# Engineering a nanobody against a DUF2255 family protein

The target is a DUF2255 family protein from Bacteroidota.

Target sequence: MNPMKQQQFPADFIEYLRSYTLVGVKGGTARETFLNIWMVEVAGRVFARSWAKSNKSWFTAFLEEGAGQLQYGQRVLNVRGVQTHDAELNLLIDDAYKAKYTQEHNLPYVAGITQPEYHYYTMEFIFDGLPA

Starting nanobody, numbered sequentially along the chain: DVQLQASGGGSVQAGGSLRLSCVASQNISSINIMGWYRQVPGSQRERVALILGEKLYYAGSVEGRFTISRDNAKNSIYLQMNNLKPEDSAVYYCRALEYDSYWGQGTQVTVSS

The predicted pose of the binder on its target:
Amino acid sequence: MNPMKQQQFPADFIEYLRSYTLVGVKGGTARETFLNIWMVEVAGRVFARSWAKSNKSWFTAFLEEGAGQLQYGQRVLNVRGVQTHDAELNLLIDDAYKAKYTQEHNLPYVAGITQPEYHYYTMEFIFDGLPA
Amino acid sequence: DVQLQASGGGSVQAGGSLRLSCVASQNISSINIMGWYRQVPGSQRERVALILGEKLYYAGSVEGRFTISRDNAKNSIYLQMNNLKPEDSAVYYCRALEYDSYWGQGTQVTVSS
Repeated sequence: MNPMKQQQFPADFIEYLRSYTLVGVKGGTARETFLNIWMVEVAGRVFARSWAKSNKSWFTAFLEEGAGQLQYGQRVLNVRGVQTHDAELNLLIDDAYKAKYTQEHNLPYVAGITQPEYHYYTMEFIFDGLPA
Repeated sequence: DVQLQASGGGSVQAGGSLRLSCVASQNISSINIMGWYRQVPGSQRERVALILGEKLYYAGSVEGRFTISRDNAKNSIYLQMNNLKPEDSAVYYCRALEYDSYWGQGTQVTVSS
């Protein structure tokens, strides 16, 4: 049995990802504040990497809680988070970062977040419905 | 889990053609990233051709000679290989990149000069 469904994100969210640099993220449902982070898509699948390597971050919150929320504009999506382990998928995600964040002031950060050490800190978000 | 079974390998003279098939055990219509990789003994597996949603990727060494396709009704992906060269000799693996990566067993392609 596949433990995770391949639910599609709403089309307007995917369009938002292609147009805007930042998406709000929150691990679990108990926190009230979203952290704005970089986020990319590969073939309709949604990923982000954590710059924070600490044990207290949005990334570790998703590892511990399994679920959380994304915010784009005034809209919120429920998501589950799954750590990305596949080496080839991580290379495709590297390419997505390099393709999305092309302005000169972003290039040092793209170079950083696409280093192999950040492959460990890669989360896939899986759409889990709209908030009640 | 998706189980993948690859077939269609064999021996062929340079300039020849082969068609590789990969059949999945389950419905693949929702799988957005699928494709073919190859490996020569002693090397890492290398990307040959991918379906990336609505887009296709080909390695530079095979572009114009190889064509990847999928048939969701048959739960299959294919690699049509034309104008084969000795350097195309390898074990070819199909792959589905879902939540976890799924590999087929390999099929050997041997191209003689």

All structures and binding outcomes here are computed, not measured.

## 1. Asparagine 32 to phenylalanine

With asparagine 32 changed to phenylalanine in CDR1, predicted binding worsens sharply. In the starting template, Asn32 hydrogen bonds to the backbone of target Ala43. A phenyl ring cannot make that bond, which may explain the decline, although the mutant cannot be placed reliably on the target.

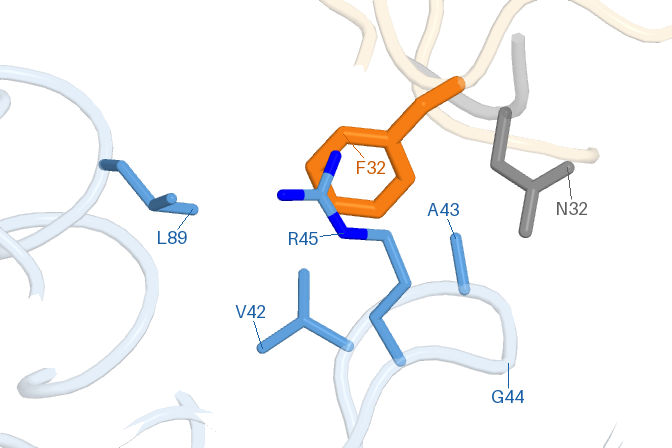
Asparagine 32 (gray) to phenylalanine (orange), with target Val42, Ala43 and Arg45 in blue. Only one of the repeated predictions is pictured each time, with dashes for its possible hydrogen bonds; the text counts only contacts that most of the models share.

## 2. Tyrosine 99 to aspartate

Changing tyrosine 99 to aspartate in CDR3 has a roughly neutral influence on predicted binding. Tyr99 rests against target Val82, whereas aspartate finds no lasting partner, so that contact seems to contribute little. The template keeps tyrosine.

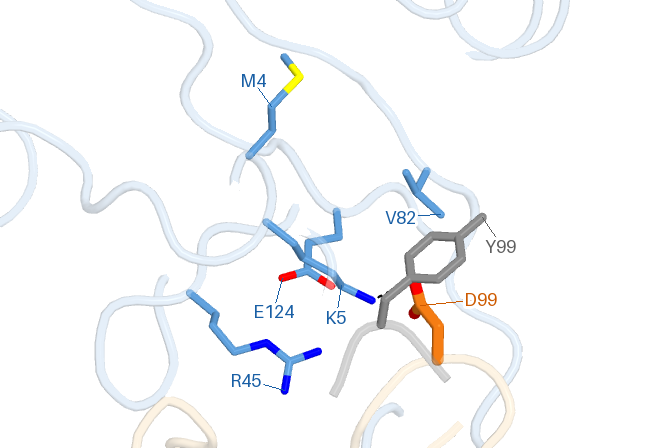
Tyrosine 99 to aspartate, with target Arg45, Val82 and Glu124.

## 3. Isoleucine 33 to phenylalanine

The mutant with isoleucine 33 changed to phenylalanine is predicted to bind more weakly than the template. Ile33, in CDR1, sits against target Ala43. The ring may be too bulky there, but the mutant's position is too uncertain to tell.

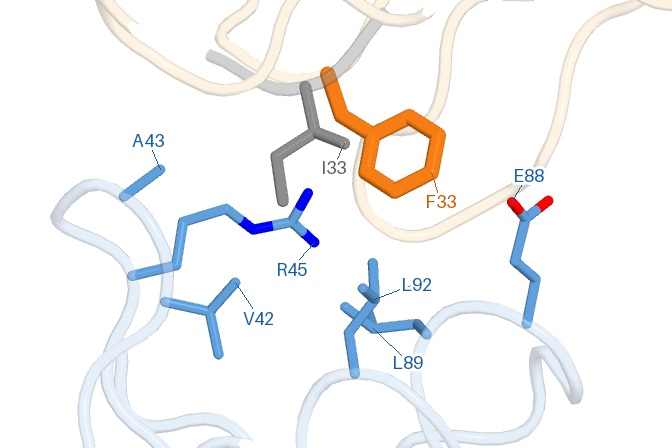
Isoleucine 33 to phenylalanine, with target Val42, Ala43 and Leu92.

## 4. Tyrosine 99 to glutamine

Tyrosine 99 is changed to glutamine, and the computed outcome is essentially no change. Glutamine trades the contact with target Val82 for a hydrogen bond to target Glu124, while binder Asn32 settles against target Ala43. The exchange appears even, and the template stays.

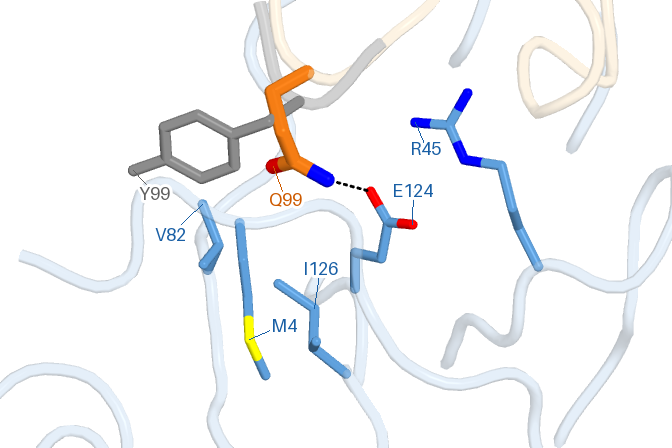
Tyrosine 99 to glutamine, with target Val82 and Glu124.

## 5. Arginine 95 to lysine

Predicted binding improves when arginine 95 is changed to lysine. This CDR3 residue keeps its salt bridge to target Asp86 and now also lies against target Glu88. In the binder framework, Trp103 gains contact with Glu88, while Tyr37 loses its hydrogen bond and Arg47 its salt bridge to that residue. The slimmer cation may fit this acidic patch better. Lys95 enters the template.

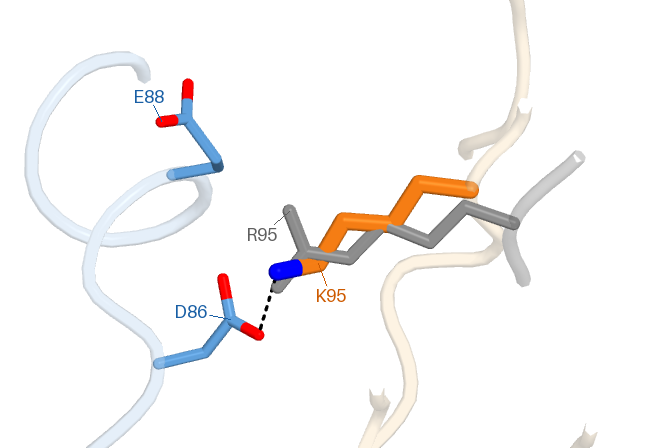
Arginine 95 to lysine, with target Asp86 and Glu88.

## 6. Leucine 97 to phenylalanine

Changing leucine 97 to phenylalanine in CDR3 favors predicted binding. The backbone hydrogen bond to target Arg45 and the contact with target Glu88 persist, and the ring also reaches Leu89 and Leu92 on the same target helix. Covering these nonpolar side chains probably supplies the gain. Phe97 is carried forward.

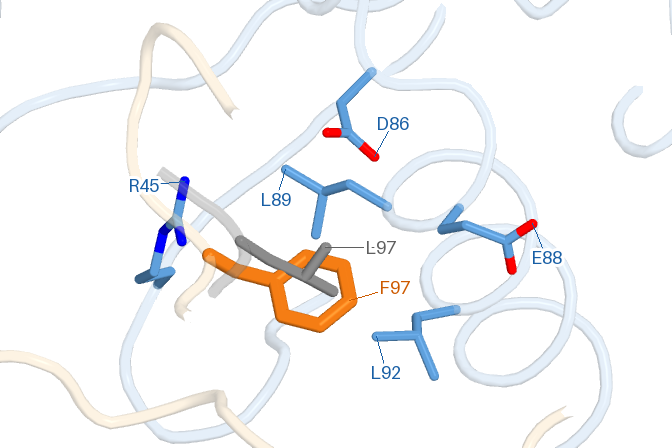
Leucine 97 to phenylalanine, with target Arg45, Glu88, Leu89 and Leu92.

## 7. Serine 101 to threonine

With serine 101 changed to threonine, the nanobody is expected to bind more weakly than the template. Ser101, in CDR3, nestles against target Asp86 and hydrogen bonds to it, but threonine only grazes it. Binder Tyr99 also loses contact with target Glu124. The extra methyl group may push the hydroxyl out of position, and serine stays.

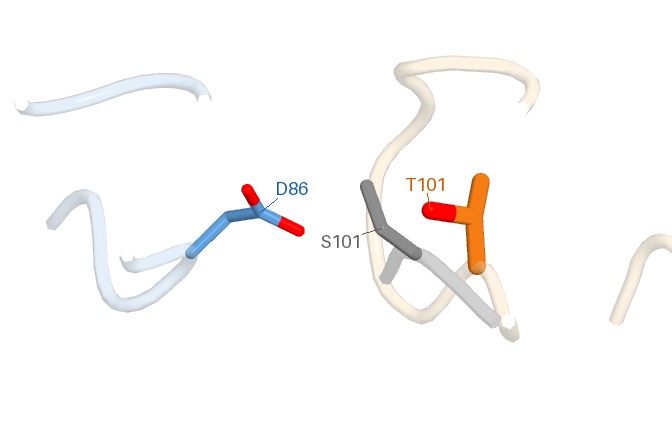
Serine 101 to threonine, with target Asp86.

## 8. Leucine 52 to alanine

Leucine 52 is changed to alanine in CDR2, and the modelled outcome is a decline. Leucine lightly brushes target Ala43 and Leu92, while alanine brushes only Ala43. Such faint contacts explain little, though leucine may help shield the nonpolar patch from water. The template keeps it.

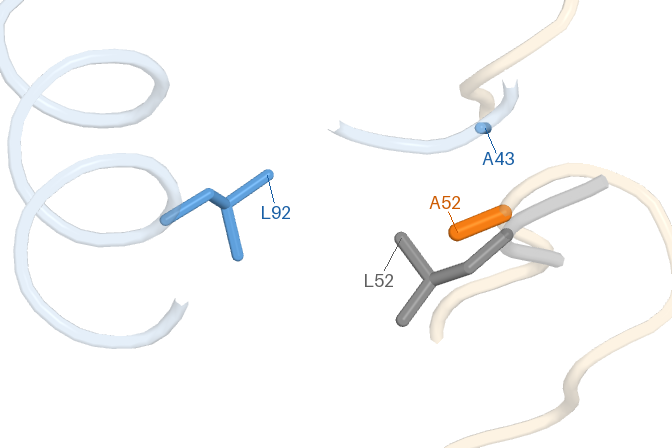
Leucine 52 to alanine, with target Ala43 and Leu92.

## 9. Changes at positions 33, 97 and 99

With isoleucine 33 changed to alanine, phenylalanine 97 to isoleucine and tyrosine 99 to arginine, predicted binding worsens greatly. In the template, Ile33 meets target Val42 and Ala43, Phe97 covers the target helix, and Tyr99 meets target Asn2, Glu124 and Ile126. The mutant has no dependable placement. Lost nonpolar contact is a plausible cause, but no single change can be blamed.

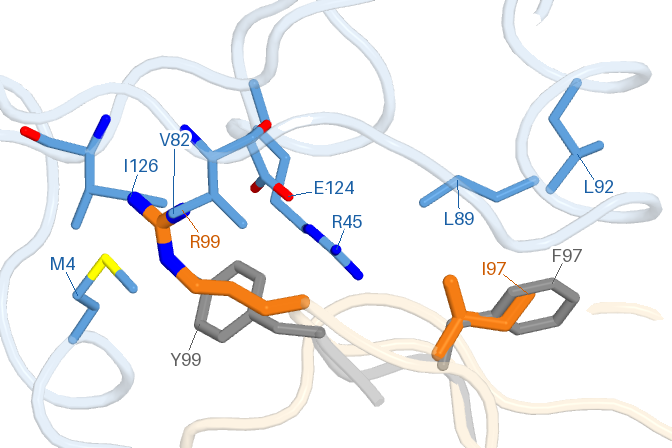
Tyrosine 99 to arginine and phenylalanine 97 to isoleucine, overlaid on the template's pose, with target Leu89, Leu92 and Glu124.

## 10. Glutamate 98 to alanine

Changing glutamate 98 to alanine in CDR3 favors binding in the model. Glutamate makes only glancing contact with target Arg45, whereas alanine lies against target Met4, and binder Ser30 gains a hydrogen bond to the Met4 backbone. A small, uncharged side chain may let the target's N-terminal segment approach. Ala98 joins the template.

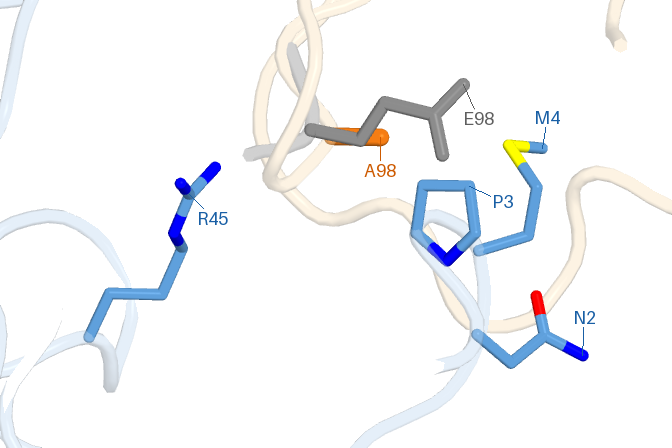
Glutamate 98 to alanine, with target Met4 and Arg45.

## 11. Changes at positions 52, 97 and 99

The mutant combining leucine 52 to alanine, phenylalanine 97 to leucine and tyrosine 99 to tryptophan is predicted to bind far more weakly than the template. Positions 52 and 97 both release target Leu92, and 97 also leaves target Glu88. Trp99 keeps target Ile126 but exchanges Pro3 and Gln6 for Met1 and Val82.

Elsewhere, binder Arg47 loses target Leu92 and its salt bridge to Asp95, and binder Ile33 loses target Val42. New contacts from binder Ile33 and Tyr57 to Leu92 apparently do not compensate, and the template stands.

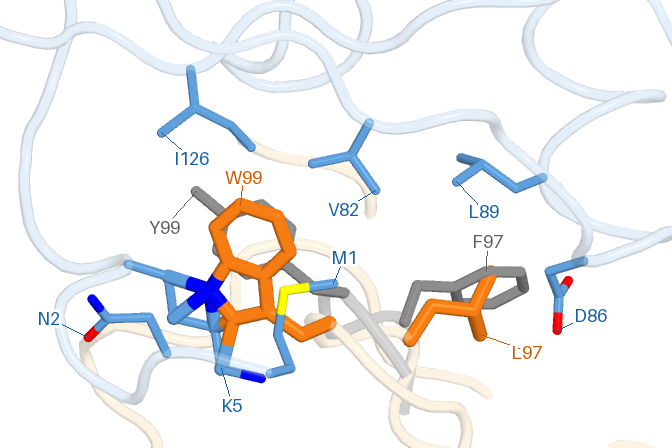
Tyrosine 99 to tryptophan and phenylalanine 97 to leucine, with target Met1, Val82, Leu89 and Ile126.

## 12. Serine 30 to asparagine

Serine 30 is changed to asparagine in CDR1, and predicted binding is about the same. Asparagine leans on target Met4 instead of hydrogen bonding to its backbone, and binder Ala98 loses its Met4 contact. The way Met4 is held seems to matter little. The template is unchanged.

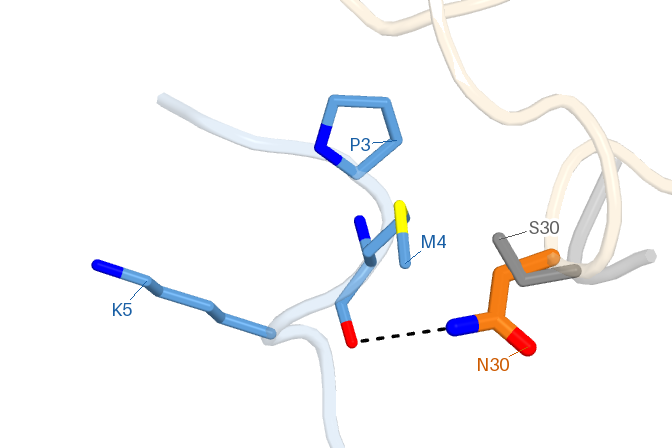
Serine 30 to asparagine, with target Pro3, Met4 and Lys5.

## 13. Phenylalanine 97 to leucine

Computed binding worsens when phenylalanine 97 is changed back to leucine. Leucine retains the backbone bond to target Arg45 and the contacts with Glu88 and Leu89, but falls short of Leu92. Binder Lys95 and Ala98 also lose contact with target Glu88 and Met4, respectively. This supports the inference that the ring's reach matters, and Phe97 stays.

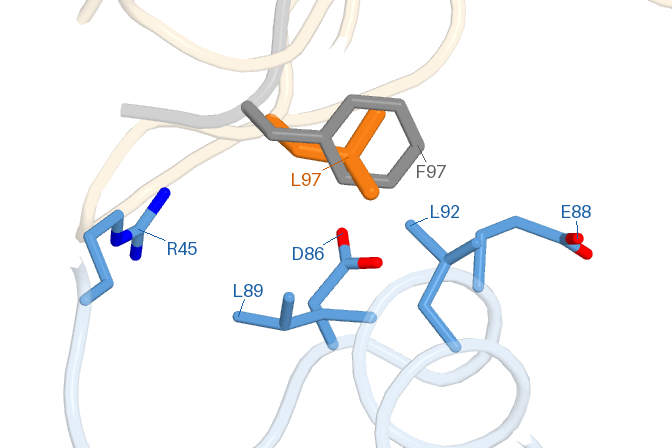
Phenylalanine 97 to leucine, with target Glu88, Leu89 and Leu92.

## 14. Changes at positions 27, 31 and 102

Changing asparagine 27 to phenylalanine, isoleucine 31 to threonine and tyrosine 102 to tryptophan strongly disfavors predicted binding. In CDR1, position 27 moves from skimming target Met4 to resting on Met1, and position 31 gives up Met4 for a faint contact with target Arg45. In CDR3, position 102 loses its light touch on target Pro3. Binder Leu50 and Ala98 also part from target Leu92 and Met4, respectively. The nonpolar losses may add up, but their shares cannot be separated. None of these changes is kept.

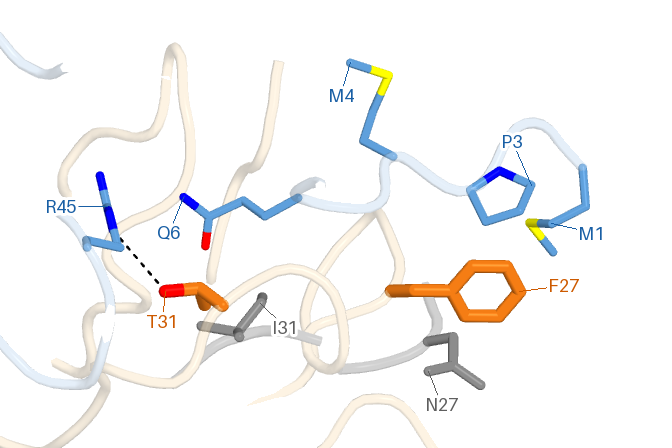
Isoleucine 31 to threonine and asparagine 27 to phenylalanine, with target Met1, Met4 and Arg45.

## 15. Changes at positions 30, 99 and 100

The mutant combining serine 30 to asparagine, tyrosine 99 to arginine and aspartate 100 to proline is predicted to bind more strongly than the template. Tyr99 lies against target Pro3, Gln6 and Ile126. Arginine keeps Ile126, hydrogen bonds to Gln6 and forms a salt bridge with target Glu124, despite the nearby positive charge of target Arg45. Asn30 gives up the bond to target Met4, and neither residue at CDR3 position 100 makes a persistent contact.

Binder Lys95 now meets target Glu88 through a salt bridge instead of packing, while binder Ala98 and Ser101 lose packing against target Met4 and Asp86, respectively. The new charge pairs may help, and proline may stiffen the loop, but no change earns the credit alone. All three are kept.

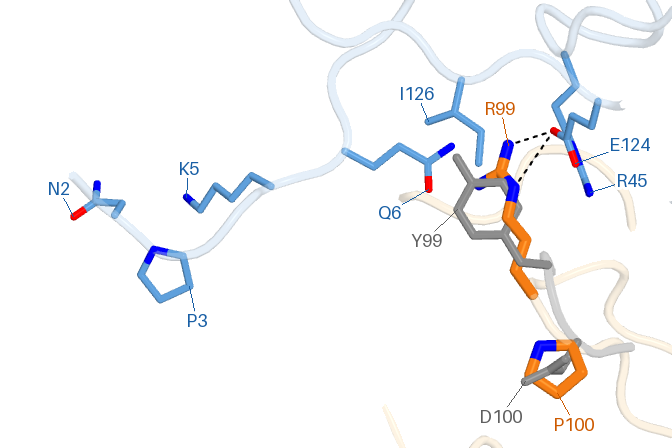
Tyrosine 99 to arginine and aspartate 100 to proline, with target Gln6, Arg45, Glu124 and Ile126.

## What the predictions favor

The best design carries Asn30, Lys95, Phe97, Ala98, Arg99 and Pro100. Its interface is modelled with confidence, and its predicted binding is far better than the starting nanobody's.

Final sequence: DVQLQASGGGSVQAGGSLRLSCVASQNISNINIMGWYRQVPGSQRERVALILGEKLYYAGSVEGRFTISRDNAKNSIYLQMNNLKPEDSAVYYCKAFARPSYWGQGTQVTVSS

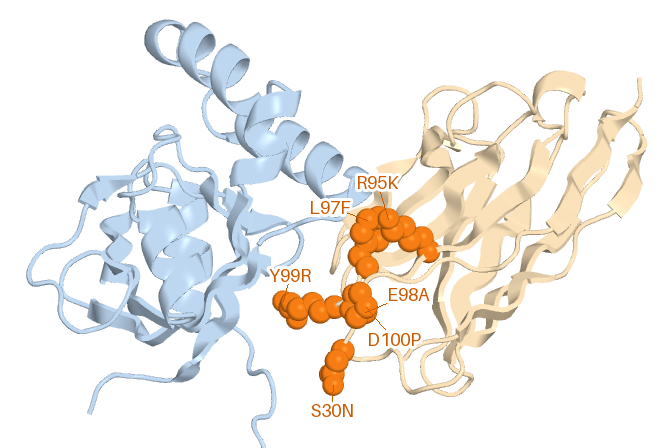
The final complex, with the target pale blue, the binder pale orange and the changed side chains as orange spheres.

The predictions favor nonpolar cover for the target helix bearing Leu89 and Leu92, provided by phenylalanine at binder position 97 and leucines at 50 and 52. They also favor positive partners for the target's acidic residues: Lys95 for Asp86 and Glu88, Arg47 for Asp95, and possibly Arg99 for Glu124, although position 99 also tolerates aspartate and glutamine in the starting design. Binder Tyr37 and Trp103 lie against target Glu88, Ser101 hydrogen bonds to target Asp86, and Asn32 and Ile33 hold the target around Ala43. Alanine suits position 98 better than glutamate.

The changes to avoid are phenylalanine at 32 or 33, threonine at 101, and smaller side chains at 52 or 97.